# A nanobody on the surface of a phage head closure protein

The surface in question belongs to a phage head closure protein from Eubacteriales. It comprises a central strand with greasy and charged side chains, a neighboring helix, and nearby strands and loops.

Target: MWDEVIELGNYIETIVHGEVIQTLEWTTIFANKKSVRQSEFYEARNLGLKPELVFEVHSFEFNNNEKIRFPIGVNGKEYDIIRAYDKGEKTELTVTSFTGGEV

Starting nanobody: QVQLVESGGGSVQAGGSLRLSCAASGNISSLRYMGWFRQGPGKEREGVASIFIRSGNTYYTDSVKGRFTISQDNAKNTIYLQMNSLKPEDTAMYFCAGPAGFGSGGPSYDDIDYWGRGTQVTVSS

Computed backbone of the complex, before any changes:
Amino acid sequence: MWDEVIELGNYIETIVHGEVIQTLEWTTIFANKKSVRQSEFYEARNLGLKPELVFEVHSFEFNNNEKIRFPIGVNGKEYDIIRAYDKGEKTELTVTSFTGGEV
Amino acid sequence: QVQLVESGGGSVQAGGSLRLSCAASGNISSLRYMGWFRQGPGKEREGVASIFIRSGNTYYTDSVKGRFTISQDNAKNTIYLQMNSLKPEDTAMYFCAGPAGFGSGGPSYDDIDYWGRGTQVTVSS
């Protein structure tokens, strides 16, 4: 049923020495890895985004998270979540990866 | 609610530069990303550049890569678009936008909740 393990990332604000600091926290969940549909690919490109993958997750696991890391662990590739499509019990998360301004 | 106000548009000759600003009336950290869109004469509106507010990651459409730079100043609740090496085809009304939150259904990316009124950029030959 679930073919991958991924990390969902969420930014948490904490106070350190009187300063607000953002920390990226990761939660491990099950997911299905899917290809981006052709129509979604073209729509995202028209918005200046480059969708790369879709991860399908249980909807209850998704709480407006901002990032995915896959494979899991500190050496995994980080993605920004650019769309969450709620299908009821499951949610499809479309992601892109940052290349630092390269082509 | 967040209100967006663009500024910095104008007329410039090809090869010139302009810097657009988009000031937000609310805290932009309530948005996951913000971006610039443009609509040229007789054309559909298209995305130009976006920035993820908390990560700082930036994304560009191919036609502007290497020429435009999006940036943010979170203390001022403002994003910028530095446009260099402008071409006549960059002539458009430029809009600042913040996409909607997550959870909207459907096959499209039509959930942008916050739009500015736009600022005109005109690039002459």

Numbering is sequential along each chain, without antibody conventions, and residues belong to the nanobody unless assigned to the target. All structures and outcomes here are computed, not measured. Each mutant is built on the incumbent, the best design so far, and compared with it.

## The central strand

In p.Phe52Trp + p.Phe102His, both original rings touch target Ile82. Phe52 also meets target Asp80, while Phe102 covers target Phe62 and Ile81 through Ala84. These replacements are predicted to impair binding severely. No reliable pose emerges; extra bulk at 52 or polarity at 102 could be responsible.

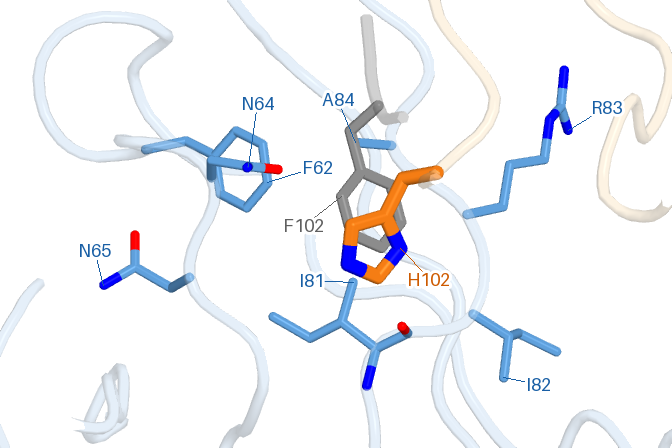
p.Phe102His near target Phe62 and Ile82, with the old side chain gray, the new one orange and target residues blue. These views use one predicted model apiece and draw its polar contacts as dashes; the text follows the consensus of the predictions, so the two can differ.

Next, p.Tyr33Asp + p.Arg54Ala + p.Phe102Gln + p.Gly103Arg alters that same ring and an uninvolved glycine, along with Tyr33, resting on target Leu49, and Arg54, which forms a salt bridge with target Glu66. Of the two designs, the incumbent is the far better predicted binder. The mutant finds no dependable pose, plausibly because several contacts go at once.

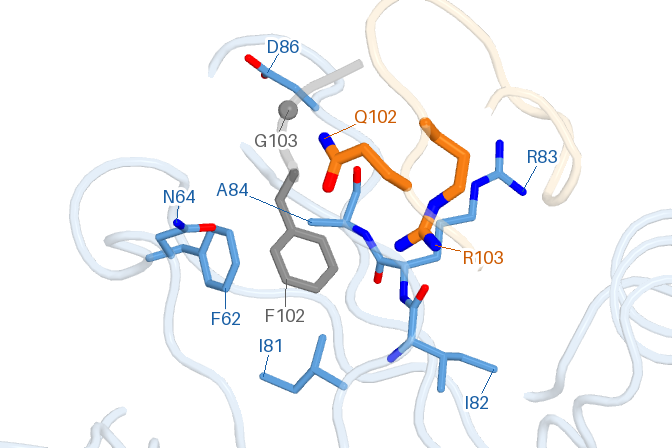
p.Phe102Gln + p.Gly103Arg, laid onto the earlier pose near target Phe62 and Arg83.

## The helix and the CDR3 loop

In p.Ser50Asn + p.Thr58Asn + p.Ser108Gly + p.Tyr109Phe, the first three original residues only graze the target. Tyr109 lies between the target's helix and strand, hydrogen-bonding to target Glu40. In this model, the mutant appears better at binding, and it becomes the incumbent. Phe109 gives up that bond and some packing, but Asn50 bonds to the backbone of target Leu47 and rests on target Leu49, which may explain the gain.

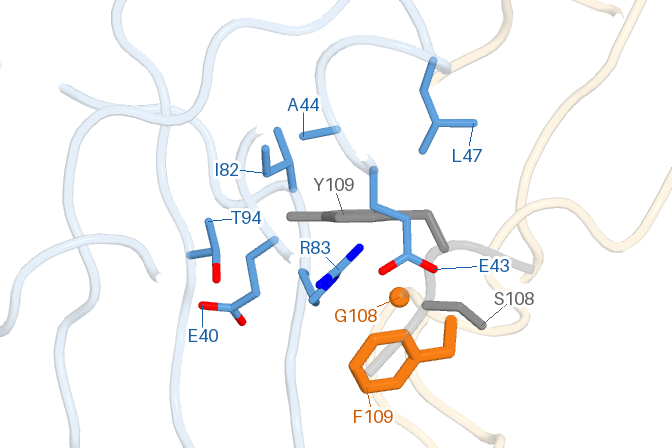
p.Tyr109Phe + p.Ser108Gly beside target Glu40, Glu43 and Arg83.

With p.Ile28Thr + p.Phe102Leu + p.Ser104Phe, the ring on the target's strand changes alongside two residues lacking steady contacts. The predicted verdict is an impaired binder. Leu102 keeps most of the packing, Phe104 reaches target Asp86 and Arg32 gains hydrogen bonds, while Tyr33 leaves target Leu49. These contacts do not clearly explain the decline.

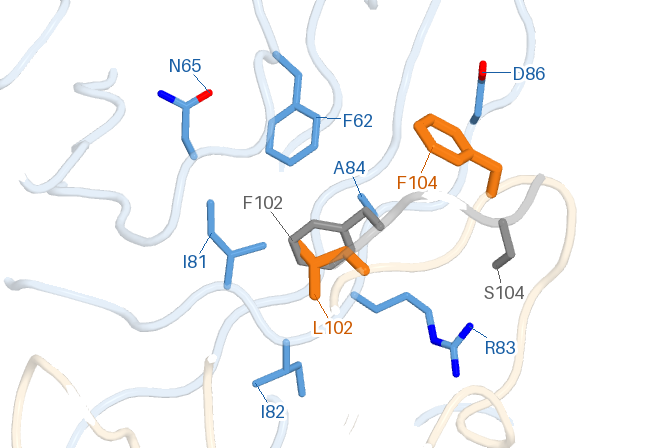
p.Phe102Leu + p.Ser104Phe near target Phe62, Ile82 and Asp86.

In p.Pro99Val + p.Phe102Leu + p.Ser104Phe, the same pair accompanies a change at Pro99, which also has no steady contact. This set improves predicted binding and is carried forward. Leu102 forms a backbone hydrogen bond with target Ala84, and Arg32 bonds to the backbone of target Asn64 and Asn65. Only positions 28 and 99 distinguish this mutant from the previous one, suggesting an indirect effect on loop shape.

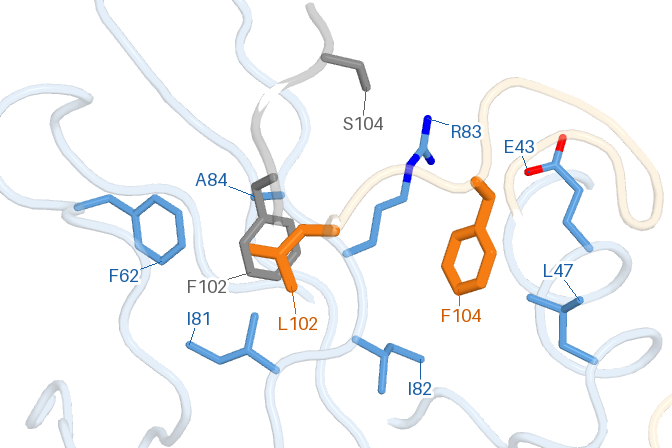
p.Phe102Leu + p.Ser104Phe near target Ile82, Arg83 and Ala84.

Next, p.Asn58Thr + p.Gly105Gln reverts a residue grazing target Phe98 and replaces a glycine with no steady contact. Between mutant and incumbent, the better predicted binder is the mutant, which takes over. Gln105 only brushes target Arg83 and Tyr85, too little to account for the gain; it may restrain the loop.

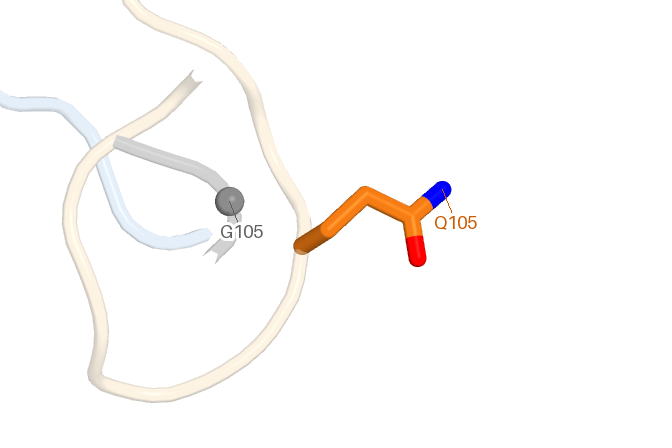
p.Gly105Gln, with the old binder laid onto the new pose and no target residue near enough to draw.

## Asp80 and the flanks of the target's strand

In p.Phe52Arg + p.Asn57Lys + p.Phe104Tyr + p.Phe109Glu, Phe52 and Asn57 start against target Asp80, Asn57 through a hydrogen bond. Phe104 touches target Asp86, and Phe109 now sits snugly between the target's helix and strand. The model leaves this mutant far worse at binding, without a trustworthy pose. Glu109 would probably be repelled by target Glu40 and Glu43, and positive charges offered to target Asp80 do not rescue the design.

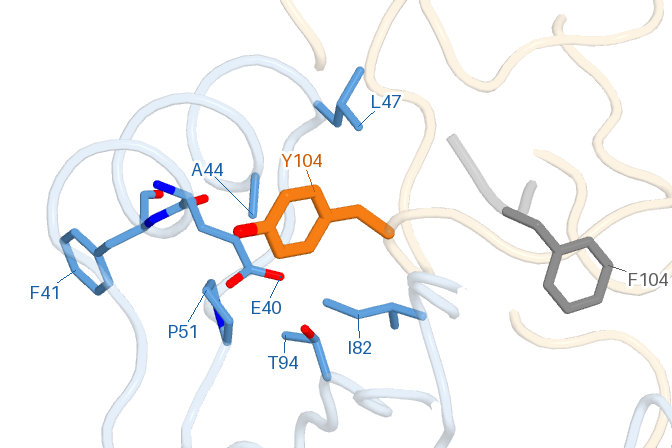
p.Phe104Tyr, laid onto the earlier pose, with target Glu40, Phe41 and Leu47.

With p.Asn57Tyr + p.Leu102Ser + p.Gly108Asn, the changes fall on that bonded asparagine, the leucine covering target Ile81 through Ala84, and a glycine grazing target Glu43. The computed verdict is a greatly impaired binder. Ser102 leaves the strand and bonds to target Asn64, while neither Tyr57 nor Tyr59 bonds to target Asp80. Both losses probably matter.

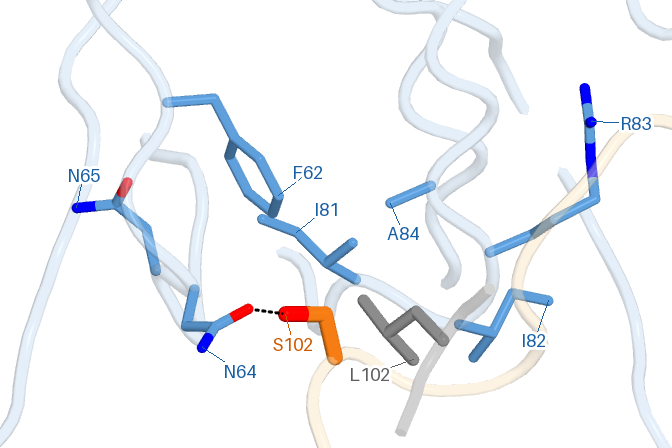
p.Leu102Ser near target Phe62, Asn64 and Ile82.

In p.Arg54Lys + p.Gly106Ala + p.Pro107Tyr + p.Phe109Leu, Arg54 and Gly106 begin with backbone hydrogen bonds to target Gln22 and Arg83, respectively. Pro107 skims the helix that Phe109 lies against. These replacements impair predicted binding. Both bonds disappear, and Leu109 nearly loses contact. Tyr107 takes over much of the helix packing, apparently without compensating fully.

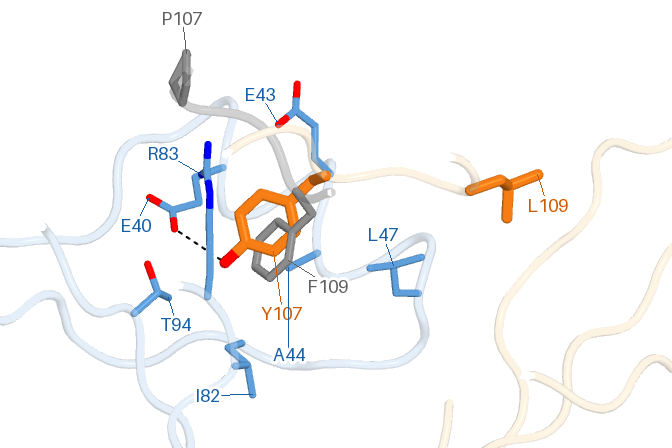
p.Pro107Tyr + p.Phe109Leu near target Glu40 and Leu47, with the old binder laid onto the new pose.

Then p.Leu102Gln + p.Phe104Ser + p.Gly108Pro + p.Phe109Tyr changes CDR3 contacts along the target's strand, at its Asp86 and beside its helix. Neither design is clearly the better predicted binder, so the incumbent stays. Gln102 touches only lightly and Tyr109 shifts toward target Tyr85. New packing by Arg32 and Tyr33 on target Ile81 and Ile82 may offset the losses.

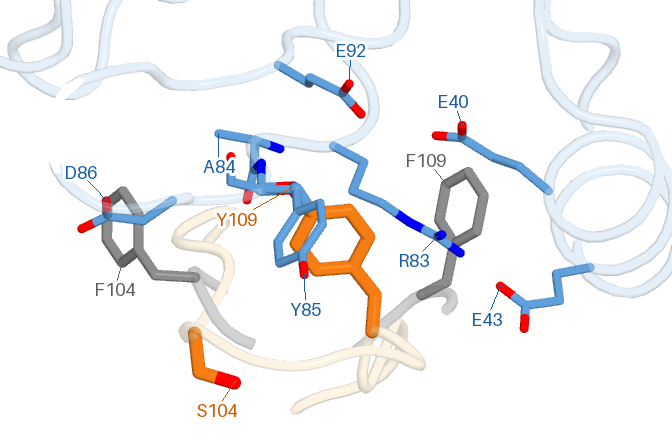
p.Phe109Tyr + p.Phe104Ser near target Arg83, Tyr85 and Asp86.

## The edge around target Glu66

In p.Arg54Lys + p.Phe104His + p.Gln105Ile, the arginine spans target Tyr11, Gln22 and Glu66, while the other two sit near target Tyr85 and Asp86. In this model, the mutant appears worse at binding. Lys54 keeps the salt bridge but loses target Gln22, and His104 makes only glancing contact. Positive charge alone may not reproduce arginine's fit.

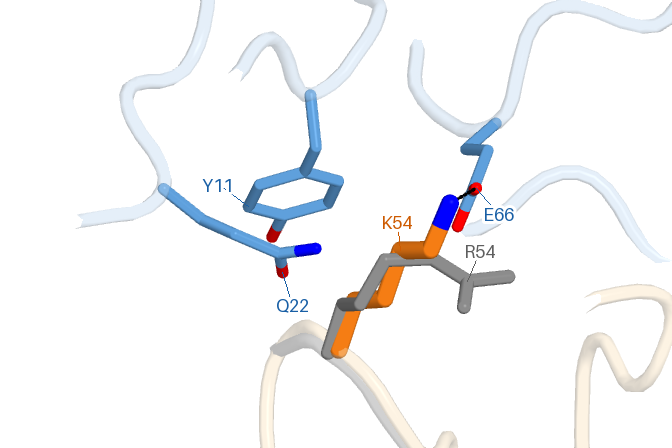
p.Arg54Lys beside target Tyr11, Gln22 and Glu66.

With p.Arg32Tyr + p.Gly106Ala + p.Phe109Thr, the original Arg32 bonds to the backbone of target Asn64, Asn65 and Ile81, Gly106 bonds to target Arg83, and Phe109 lies against the helix. The predicted verdict is a poorer binder. Tyr32 makes backbone bonds of its own, so likelier causes are the bond lost at 106 and Thr109's lack of steady contact.

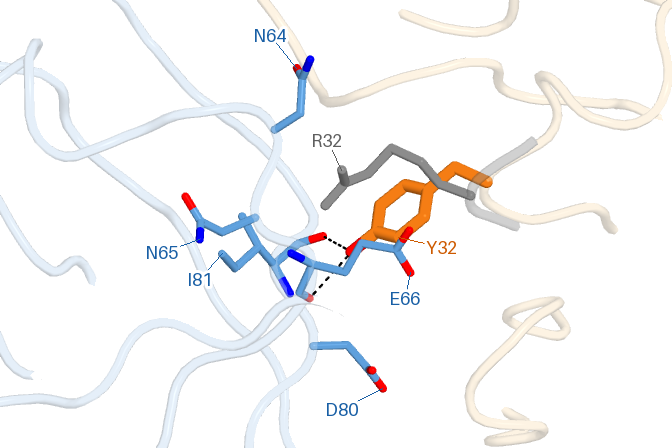
p.Arg32Tyr beside target Asn64, Glu66 and Ile81.

In p.Ser55Phe + p.Leu102Glu, the serine grazes target Tyr11, Lys67 and Asp80, and the leucine covers the strand. The pair is predicted to damage binding severely, and no convincing pose remains. Crowding at 55 or a charge buried against target Ile82 could explain this.

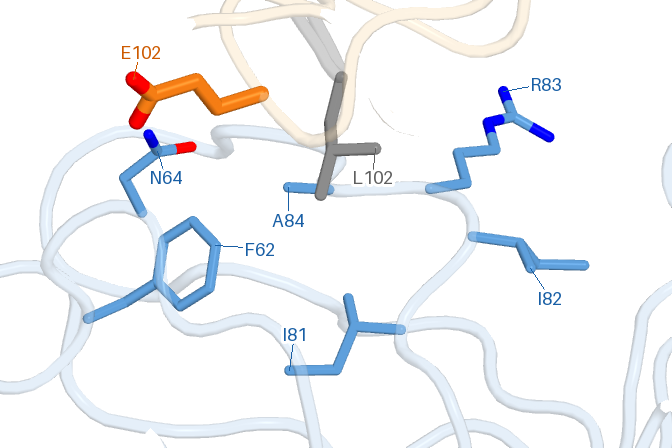
p.Leu102Glu near target Phe62, Ile81 and Ile82.

## CDR3 between helix and strand

Next, p.Val99Gly + p.Pro107Gly replaces a valine without steady contacts and a proline skimming target Glu40, Glu43 and Arg83. The incumbent is by far the better predicted binder of the two. Contacts hardly change, so the cause may be a floppier loop that costs more to order.

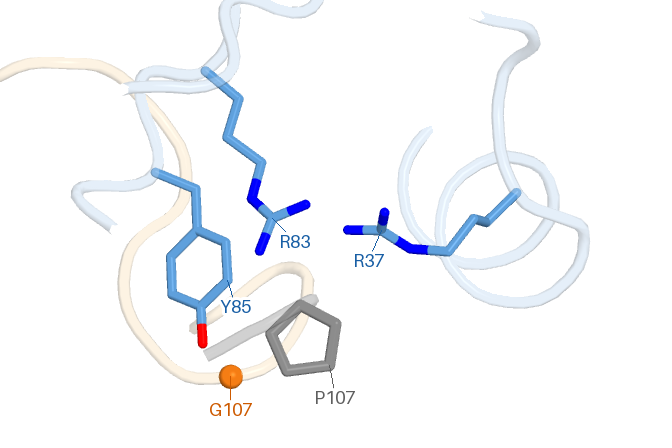
p.Pro107Gly near target Arg83 and Tyr85.

In p.Phe52Met + p.Pro107Trp, that proline changes along with the ring on target Asp80 and Ile82. The model makes this mutant much worse at binding. Trp107 packs extensively between helix and strand, yet positions 52 and 102 both lose target Ile82. The added contact apparently cannot make up for that.

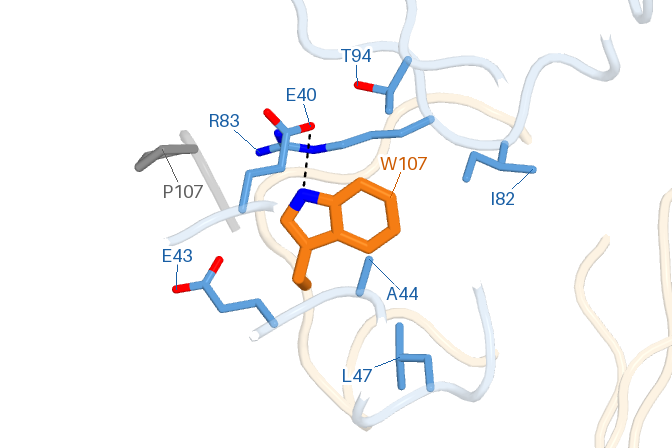
p.Pro107Trp near target Glu40, Leu47 and Ile82, with the old binder laid onto the new pose.

With p.Arg54Leu + p.Phe109Met, the changes affect the salt bridge to target Glu66 and the ring against the helix. The computed verdict is a weaker binder. Leu54 loses the bridge and the bond to target Gln22. Met109 gains a backbone bond to target Glu43 but covers less surface. Either side's losses could contribute.

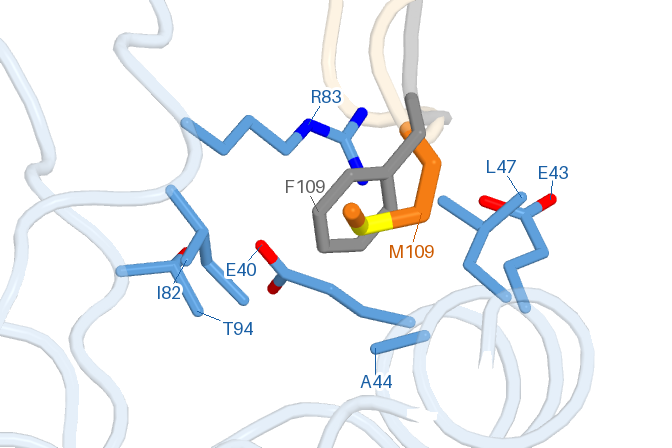
p.Phe109Met among target Glu43, Ala44, Leu47 and Ile82.

In p.Leu102Met + p.Pro107Trp + p.Gly108Asp, the leucine covers the strand and the other two skim target Glu43 and Arg83. Together the replacements have little effect on predicted binding, and the incumbent stays. Met102 holds mainly target Ala84, while Trp107 and Tyr33 pack against target Ile82. Trp107 is thus tolerable here, which casts suspicion on p.Phe52Met in the earlier pairing.

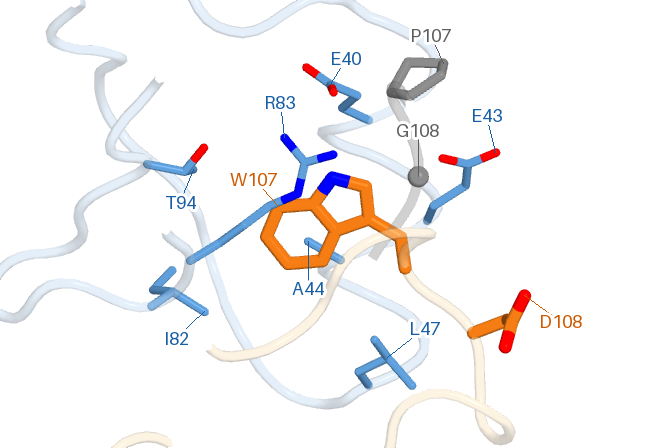
p.Pro107Trp + p.Gly108Asp near target Glu43 and Leu47, with the old binder laid onto the new pose.

In p.Asn57Gln + p.Thr58Ile + p.Gly106His + p.Phe109Ile, Asn57 and Gly106 start out bonded to target Asp80 and Arg83, Thr58 grazes target Phe98, and Phe109 meets the helix. Of the two designs, the incumbent is predicted to bind far better. Both bonds vanish and Ile109 only brushes target Leu47, losses that probably add up.

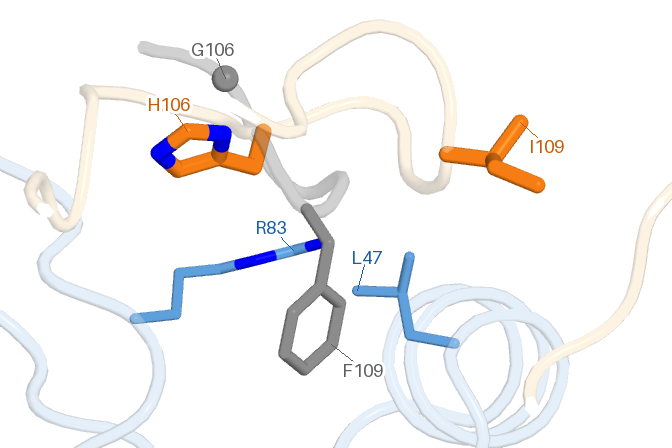
p.Phe109Ile + p.Gly106His near target Leu47 and Arg83, with the old binder laid onto the new pose.

## The whole interface

The best design carries p.Ser50Asn + p.Pro99Val + p.Phe102Leu + p.Ser104Phe + p.Gly105Gln + p.Ser108Gly + p.Tyr109Phe. It has a confidently modelled interface and is predicted to bind far better than the starting nanobody.

Final nanobody: QVQLVESGGGSVQAGGSLRLSCAASGNISSLRYMGWFRQGPGKEREGVANIFIRSGNTYYTDSVKGRFTISQDNAKNTIYLQMNSLKPEDTAMYFCAGVAGLGFQGPGFDDIDYWGRGTQVTVSS

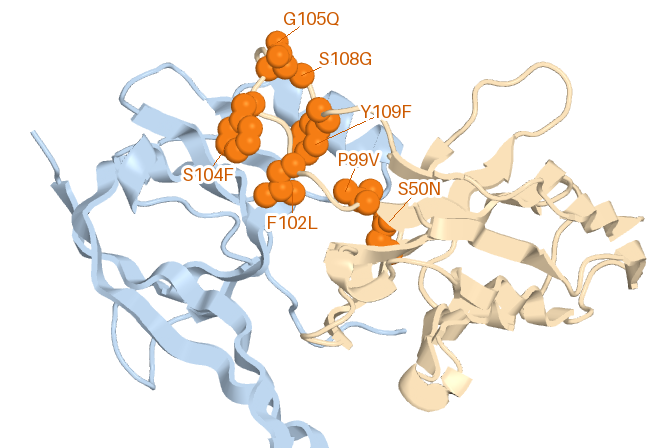
The final complex, with the target pale blue, the binder pale orange and side chains that differ from the start as orange spheres.

Since replacements came in groups, individual preferences remain inferences. The predictions favor nonpolar cover over target Ile82, supplied by Phe52 and Leu102, although methionine or glutamine at 102 can be accommodated when other residues pack there. Between the target's helix and strand they favor an aromatic ring at 109; every mutant with a nonaromatic residue there falls behind.

Around this core, they favor well-placed polar partners: Asn57 and Tyr59 for target Asp80, Arg54 for target Glu66 and Gln22, Asn50 and Arg32 for exposed target backbone, and Gly106 for its backbone bond to target Arg83. They argue against acidic residues at 102 or 109, against replacing Phe52, Arg54, Asn57 or Gly106, and against loosening CDR3 with glycines at both 99 and 107.